# A helical minibinder against ribosomal protein uS10

The surface this binder covered was formed by a helix, the β-strands beside it and their connecting loops, a largely hydrophobic patch with a polar rim. It belongs to uS10, a protein of the small ribosomal subunit, here from the Parcubacteria group.

Target: MPKAPLKLKRVSKPAIPKIPKAEEVTSHLRIRVRAYESKILDLSVKQIIDTALRYDAKVRGPMVLPTEIKKYTVNRAAFIYKNAREQFEMRIHKRLIDIMNPTPKIIESLTNLSLPSGVNIDVKLI

Starting binder, 69 residues: DEEENRRRILRRFMRVFIEMIPRYFRRGVDSEEILRVLERFLKRRSPREYRRMRRLFRRVIREFEEEER

Here is the predicted structure of the unmutated complex.
Amino acid sequence: MPKAPLKLKRVSKPAIPKIPKAEEVTSHLRIRVRAYESKILDLSVKQIIDTALRYDAKVRGPMVLPTEIKKYTVNRAAFIYKNAREQFEMRIHKRLIDIMNPTPKIIESLTNLSLPSGVNIDVKLI
Amino acid sequence: DEEENRRRILRRFMRVFIEMIPRYFRRGVDSEEILRVLERFLKRRSPREYRRMRRLFRRVIREFEEEER
Repeated sequence: MPKAPLKLKRVSKPAIPKIPKAEEVTSHLRIRVRAYESKILDLSVKQIIDTALRYDAKVRGPMVLPTEIKKYTVNRAAFIYKNAREQFEMRIHKRLIDIMNPTPKIIESLTNLSLPSGVNIDVKLI
Repeated sequence: DEEENRRRILRRFMRVFIEMIPRYFRRGVDSEEILRVLERFLKRRSPREYRRMRRLFRRVIREFEEEER
């Protein structure tokens, strides 16, 4: 039985015959929140997390993602003052929230949230 | 525009919920709870399509229950 030990070890470690509902956390609701203002972003993130915690969900985050900076140059004064430039920065703030094993109640509750109009949400199942 | 944003959010969450349905069944979530949530999504998304989609979802869930026996 030269090779049986390796195969027996894999068999001798049978996965739980019935998968317990909490053991295999393979489904995460991943929520990416974006906004041009960090204040409304952080308020929205708090609402999402509070809602999830209210229904006893396990929440990972919020994680801060790199801020995207867009620069715009406006030449309004350029017709009169040739070297006068105005630059505007638009910053896109991003947060990531993972909710583990979302129940039907949690998903429905999240859709009922009243979020500010400047907040963009992407949702994925991973 | 705010109404449009709300509809986009609803659509994204509904898609995720539908993907979760097989996992809910395996974990013993009551099929009536799943149907109630789906029906609320459908009513909010498109009341005109509500009856057609409701019948489809109930049929799919019933077939899923019979196969899991």

All structures and outcomes here were computed, and none has experimental support.

The binder's first helix lay along the patch, with F13, V16, F17 and M20 against the target's nonpolar side chains. Its second helix met the target's helix around E108 and T111. Below, target residues are identified as such, and all others are the binder's. Each round started from the best design so far and was compared with it.

## Round 1: E2H and E19D

In the first helix, E2 rested against target S117 and E19 only grazed target L125. Predicted affinity was neither raised nor lowered, and the starting design stayed. The pose shifted, but H2 and D19 made the same contacts as their predecessors, suggesting that these peripheral sites asked little of a side chain.

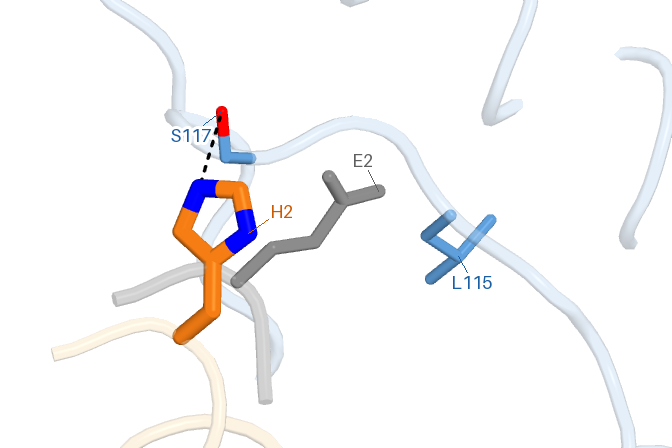
E2H near target L115 and S117, with the old side chain gray, the new one orange and the target's residues blue. Here and below, any dashes link polar atoms that lie close in one sampled model; the text counts only contacts that most of the models share.

## Round 2: F17Y and E33R

F17 packed against target P104 and I107, and E33, in the second helix, also touched that proline. The variant was modelled as a weaker binder and was dropped. It had no reliable pose. Burying a hydroxyl at a nonpolar site may have been costly, but the charge reversal could also have been responsible.

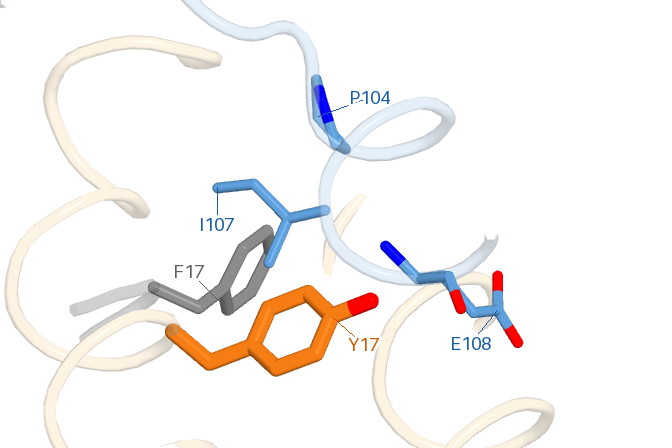
F17Y laid onto the earlier pose, with target P104, I107 and E108.

## Round 3: R23V and R27Q

Toward the end of the first helix, R23 hydrogen-bonded to target S27, while R27 brushed target E24 and N101. Predicted binding was enhanced, and both mutations were kept. In a shifted pose, V23 packed on target V25, and Q27 hydrogen-bonded to that valine's backbone and to target N101. Shorter, neutral side chains probably fitted this rim more closely.

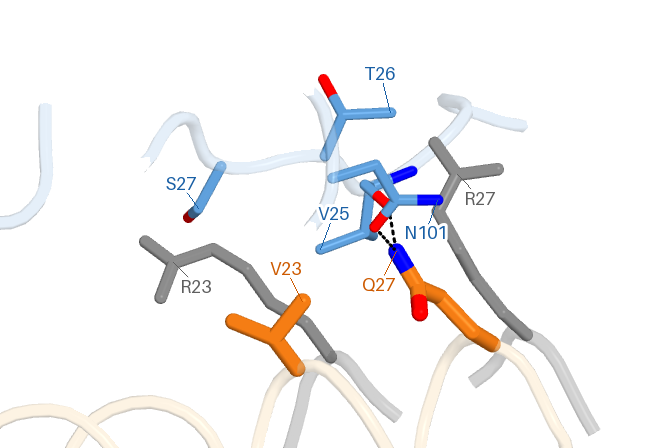
R27Q and R23V with target V25, T26, S27 and N101, the old binder laid onto the new pose.

## Round 4: R12Y and Q27I

R12 formed a salt bridge with target D122 and bonded to the backbone of target I121, and Q27 held the hydrogen bonds just described. With these mutations, predicted affinity was lost, so neither was retained. No dependable pose emerged. Isoleucine cannot replace an amide's hydrogen bonds and tyrosine cannot form a salt bridge, so either might have contributed.

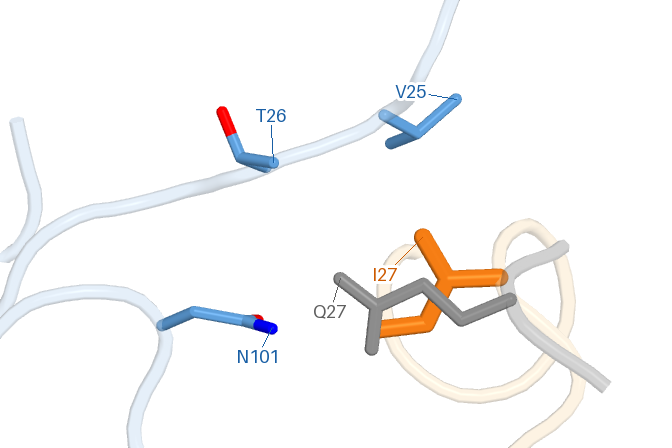
Q27I laid onto the earlier pose, with target V25, T26 and N101.

## Round 5: I9P and E19I

I9 lightly touched target L115 and I121, and E19 skimmed target L125. Computed affinity fell sharply, and the pair was discarded. The binder could not be placed with confidence. Such faint contacts hardly explain the drop. I suspect the proline, which lacks a backbone NH and would disturb the main binding helix.

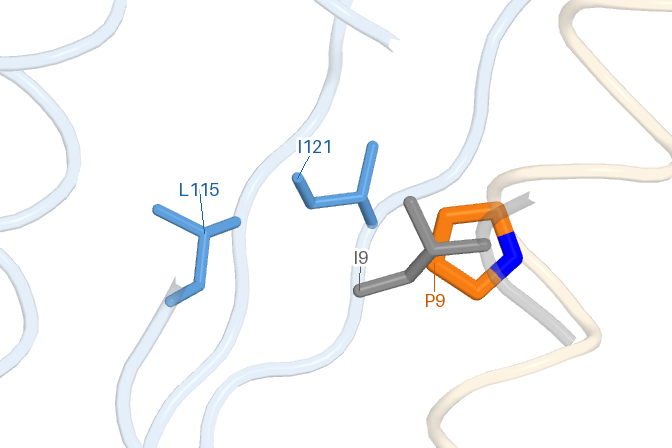
I9P beside target L115 and I121.

## Round 6: Y24L and R26Q

Y24 lay over target P102, T103 and P104, bonding to the backbone of the first two, while R26 leaned on target V25. This variant was predicted to be a severely compromised binder and was set aside. Its pose was uncertain. Leucine offers neither a flat ring nor a hydrogen-bond donor, a plausible cause, though R26Q was not tested separately.

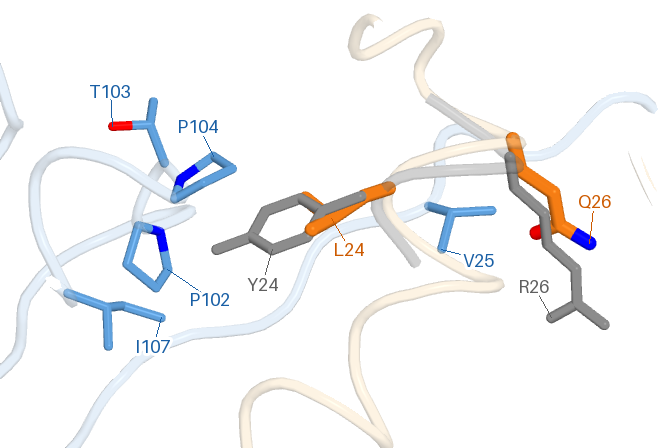
Y24L and R26Q laid onto the earlier pose, with target V25, P102, T103, P104 and I107.

## Round 7: R8S and V16W

R8 just reached target N120, whereas V16 sat among target L29, V123 and L125. Modelled binding was diminished, and the round 3 design stood. The binder took a different pose, in which neither new residue made a steady contact. Tryptophan was probably too large for the valine's place against the strands.

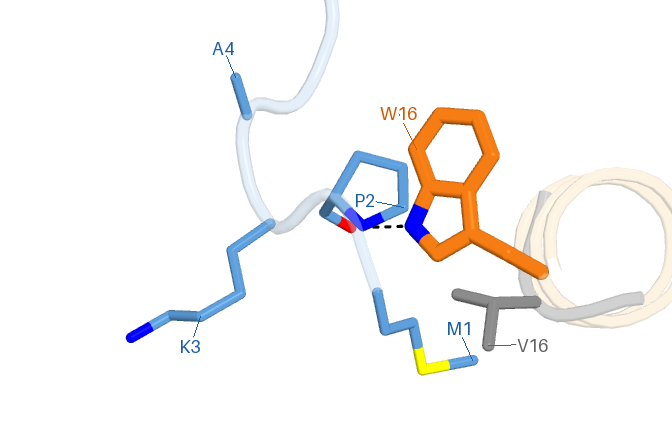
V16W with target M1, P2, K3 and A4, the old binder laid onto the new pose.

## Round 8: R12Q and V29Y

R12 still engaged target D122 and the I121 backbone, and V29, in the loop after the first helix, grazed target P104. Predicted affinity was gained, and this became the best design so far. Q12 gave up the salt bridge but bonded to the backbone of both target I121 and V123, as an amide can at a strand's edge. Y29 packed on target P104, a natural partner for a ring. Either could account for the gain.

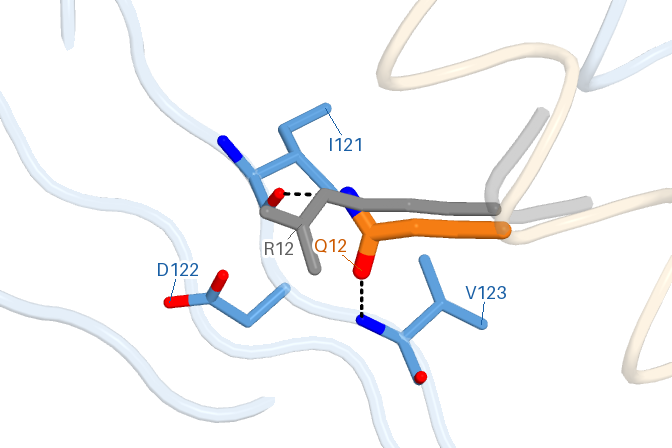
R12Q beside target I121, D122 and V123.

## Round 9: N5R and R44K

N5, early in the first helix, bonded to the backbone of target V119. R44, in the second, had no steady contact at this stage. Predicted affinity stayed about level, and neither mutation was carried forward. R5 reached the backbone of target L115, P116 and V119 and packed on target N120, while K44 stayed free. As the pose shifted, F13 gained target I121 but L10 lost target T111, so gains and losses may have cancelled.

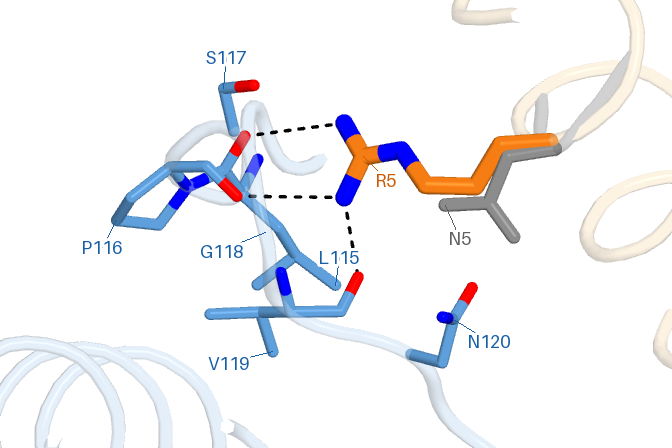
N5R with target residues L115 through N120, the old binder laid onto the new pose.

## Round 10: Y24W and I61V

Y24 covered target P102 to P104, and I61, in the third helix, had no lasting contact. The variant was modelled as an improved binder and was adopted. W24 kept the bond to the target P102 backbone and extended its packing to target I107. The pose adjusted, bringing V37 onto target E108 and taking L10 off target T111. The larger ring is the likelier cause, although V61, still off the interface, could have acted indirectly.

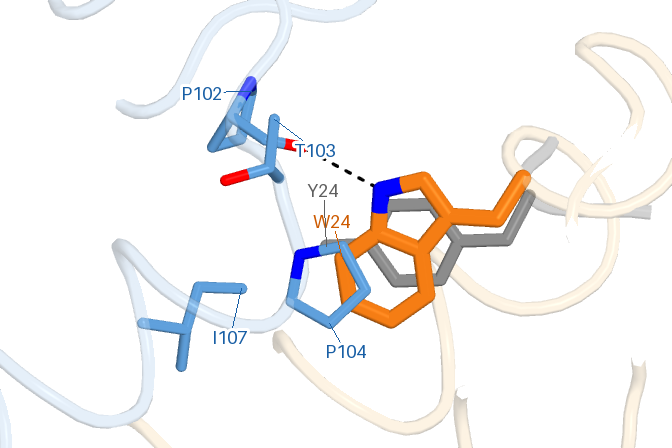
Y24W against target P102, T103, P104 and I107.

## Round 11: I9M and F17G

I9 now packed on target I121, and F17 on target P104 and I107. Predicted binding was greatly diminished, and both mutations were rejected. M9 preserved its contact, but G17 touched nothing steadily and V16 lost target V123. New contacts from L10, Q12 and Y29 did not compensate. Glycine probably left a cavity and loosened the helix too.

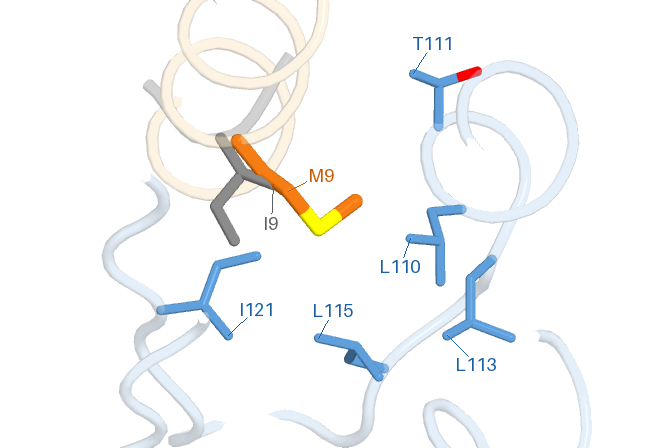
I9M among target L110, T111, L113, L115 and I121.

## Round 12: E3R, F41I, F64W and R69Q

F41, in the second helix, packed on target E108. E3, F64 and R69, near the binder's two ends, had no stable contacts. Computed affinity rose, and all four mutations were kept. In the shifted pose I41 touched target E108 and T111, and L10 and R45 also settled on that threonine. The smaller side chain may have let the helices seat better, but the other three, though still off the interface, cannot be excluded.

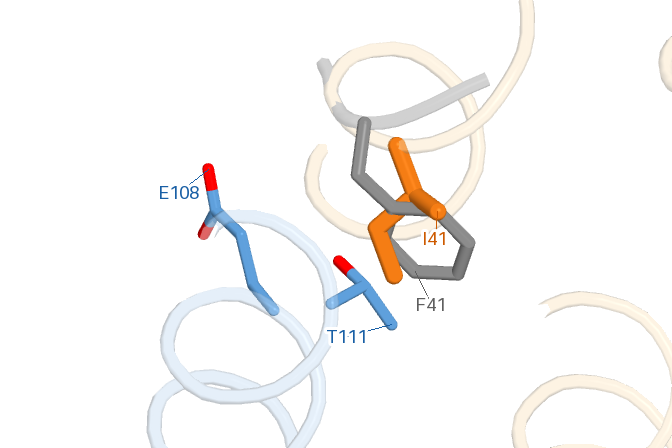
F41I with target E108 and T111, the old binder laid onto the new pose.

## Round 13: I18L and E19D

I18, in the first helix, made no steady contact, and E19 remained at the fringe of target L125. Predicted affinity was essentially unchanged, so the round 12 design stayed. Despite a shift in pose, L18 remained clear of the target and D19 at its fringe, as one might expect of conservative changes outside the core.

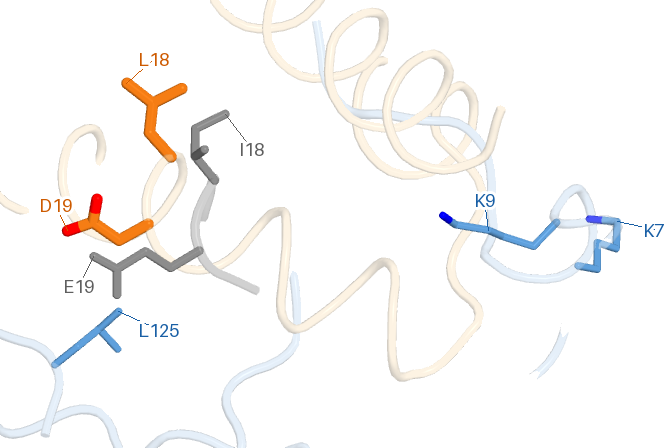
E19D and I18L with target K7, K9 and L125.

## Round 14: N5R and R45A

N5 now only brushed target V119 and N120. R45, in the loop after the second helix, packed on target T111 and bonded to its backbone and to target N112. The variant was predicted to bind better and was carried forward. R5 again bonded to the backbone of target L115, P116 and V119. A45 made no steady contact and I41 left target T111, but in the shifted pose R44 picked up target N112. Since N5R had brought no net gain alongside R44K, its value may depend on the surrounding design.

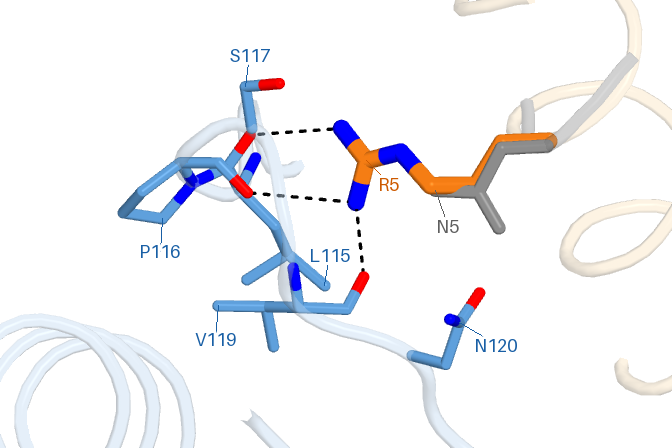
N5R with target L115, P116, S117, V119 and N120, the old binder laid onto the new pose.

## Round 15: F13L and V23T

F13 sat centrally against target I107, L110, T111, I121 and V123, and V23 packed on target V25 and T26. Modelled binding was about the same, and neither mutation was kept. L13 held all those contacts except target I121, T23 merely grazed target S27, and Q12 stopped packing on target D122. Position 13 seemed to need hydrophobic bulk more than a ring.

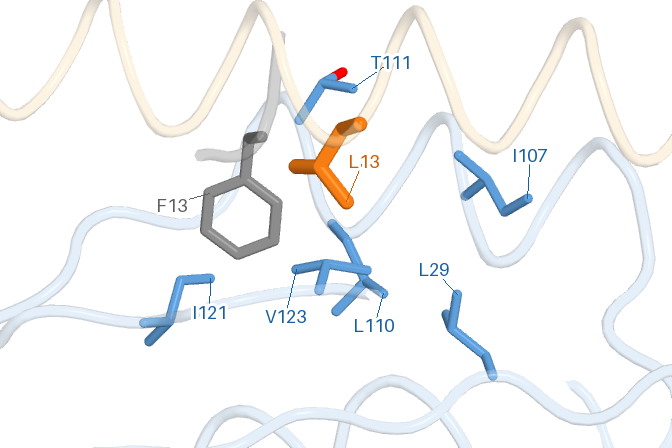
F13L among target L29, I107, L110, T111, I121 and V123.

## Round 16: R8L, Q12L, W24Y and V37I

R8 now formed a salt bridge with target D122, and Q12 bonded to the neighboring strand backbone. W24 covered target T103, P104 and I107, and V37 touched target P104 and E108. Predicted affinity was neither gained nor lost, and the set was not adopted. L8 lost contact, L12 packed on target I121 and V123, Y24 resumed its earlier contacts, and I37 kept only target E108. The shifted pose also rearranged contacts at R5, I9 and F13. New packing may have offset the lost polar bonds.

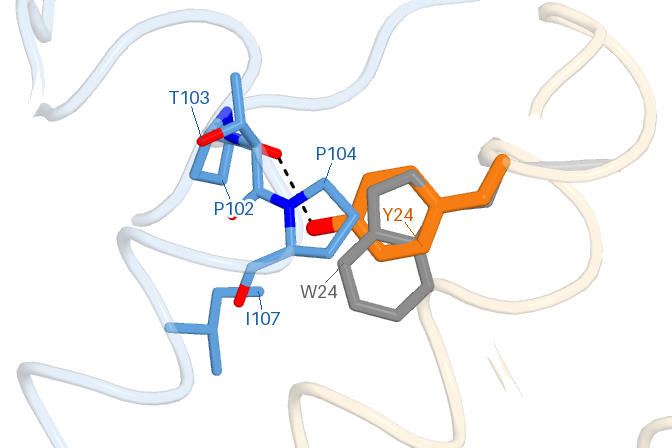
W24Y with target P102, T103, P104 and I107, the old binder laid onto the new pose.

## The final design

The best design overall came from round 14 and combined the mutations of rounds 3, 8, 10, 12 and 14. It was predicted to bind far better than the start, with a confidently modelled interface.

Final binder: DERERRRRILRQFMRVFIEMIPVWFRQGYDSEEILRVLERILKRASPREYRRMRRLFRRVVREWEEEEQ

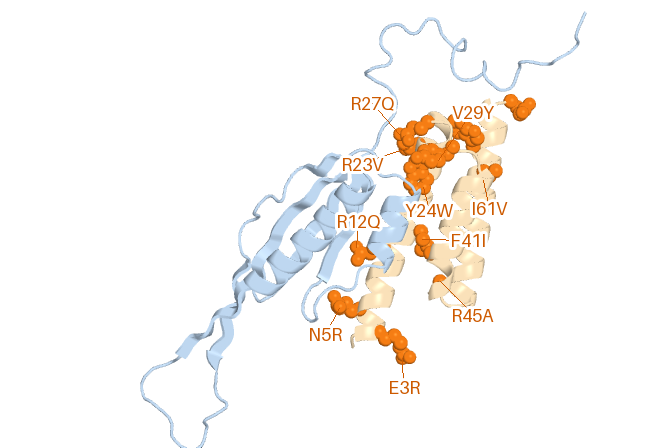
The final complex, with the target pale blue, the binder pale orange and side chains that differ from the start as orange spheres.

## What this target wants

The predictions favor an unbroken first helix with a hydrophobic face. That means phenylalanine or leucine at 13, a compact valine at 16 against the target's strands, phenylalanine at 17 over target P104 and I107, and methionine at 20 near target L125. Position 24 suited an aromatic hydrogen-bond donor, tryptophan or tyrosine, with Y29 also covering target P104.

At the rim they favor side chains that reach the target's backbone: R5 at the L115–V119 loop, Q12 at the strand edge and Q27 at V25, with a small residue nearby at 23. Leucine at 12 was tolerated in one combination. On the second helix, V37, R40 and I41 surrounded target E108, and R44 bonded to target T111 and N112.

They argue against proline at 9, tryptophan at 16, glycine or tyrosine at 17, leucine at 24 and isoleucine at 27. Each was tried alongside another mutation, so these cautions remain inferences.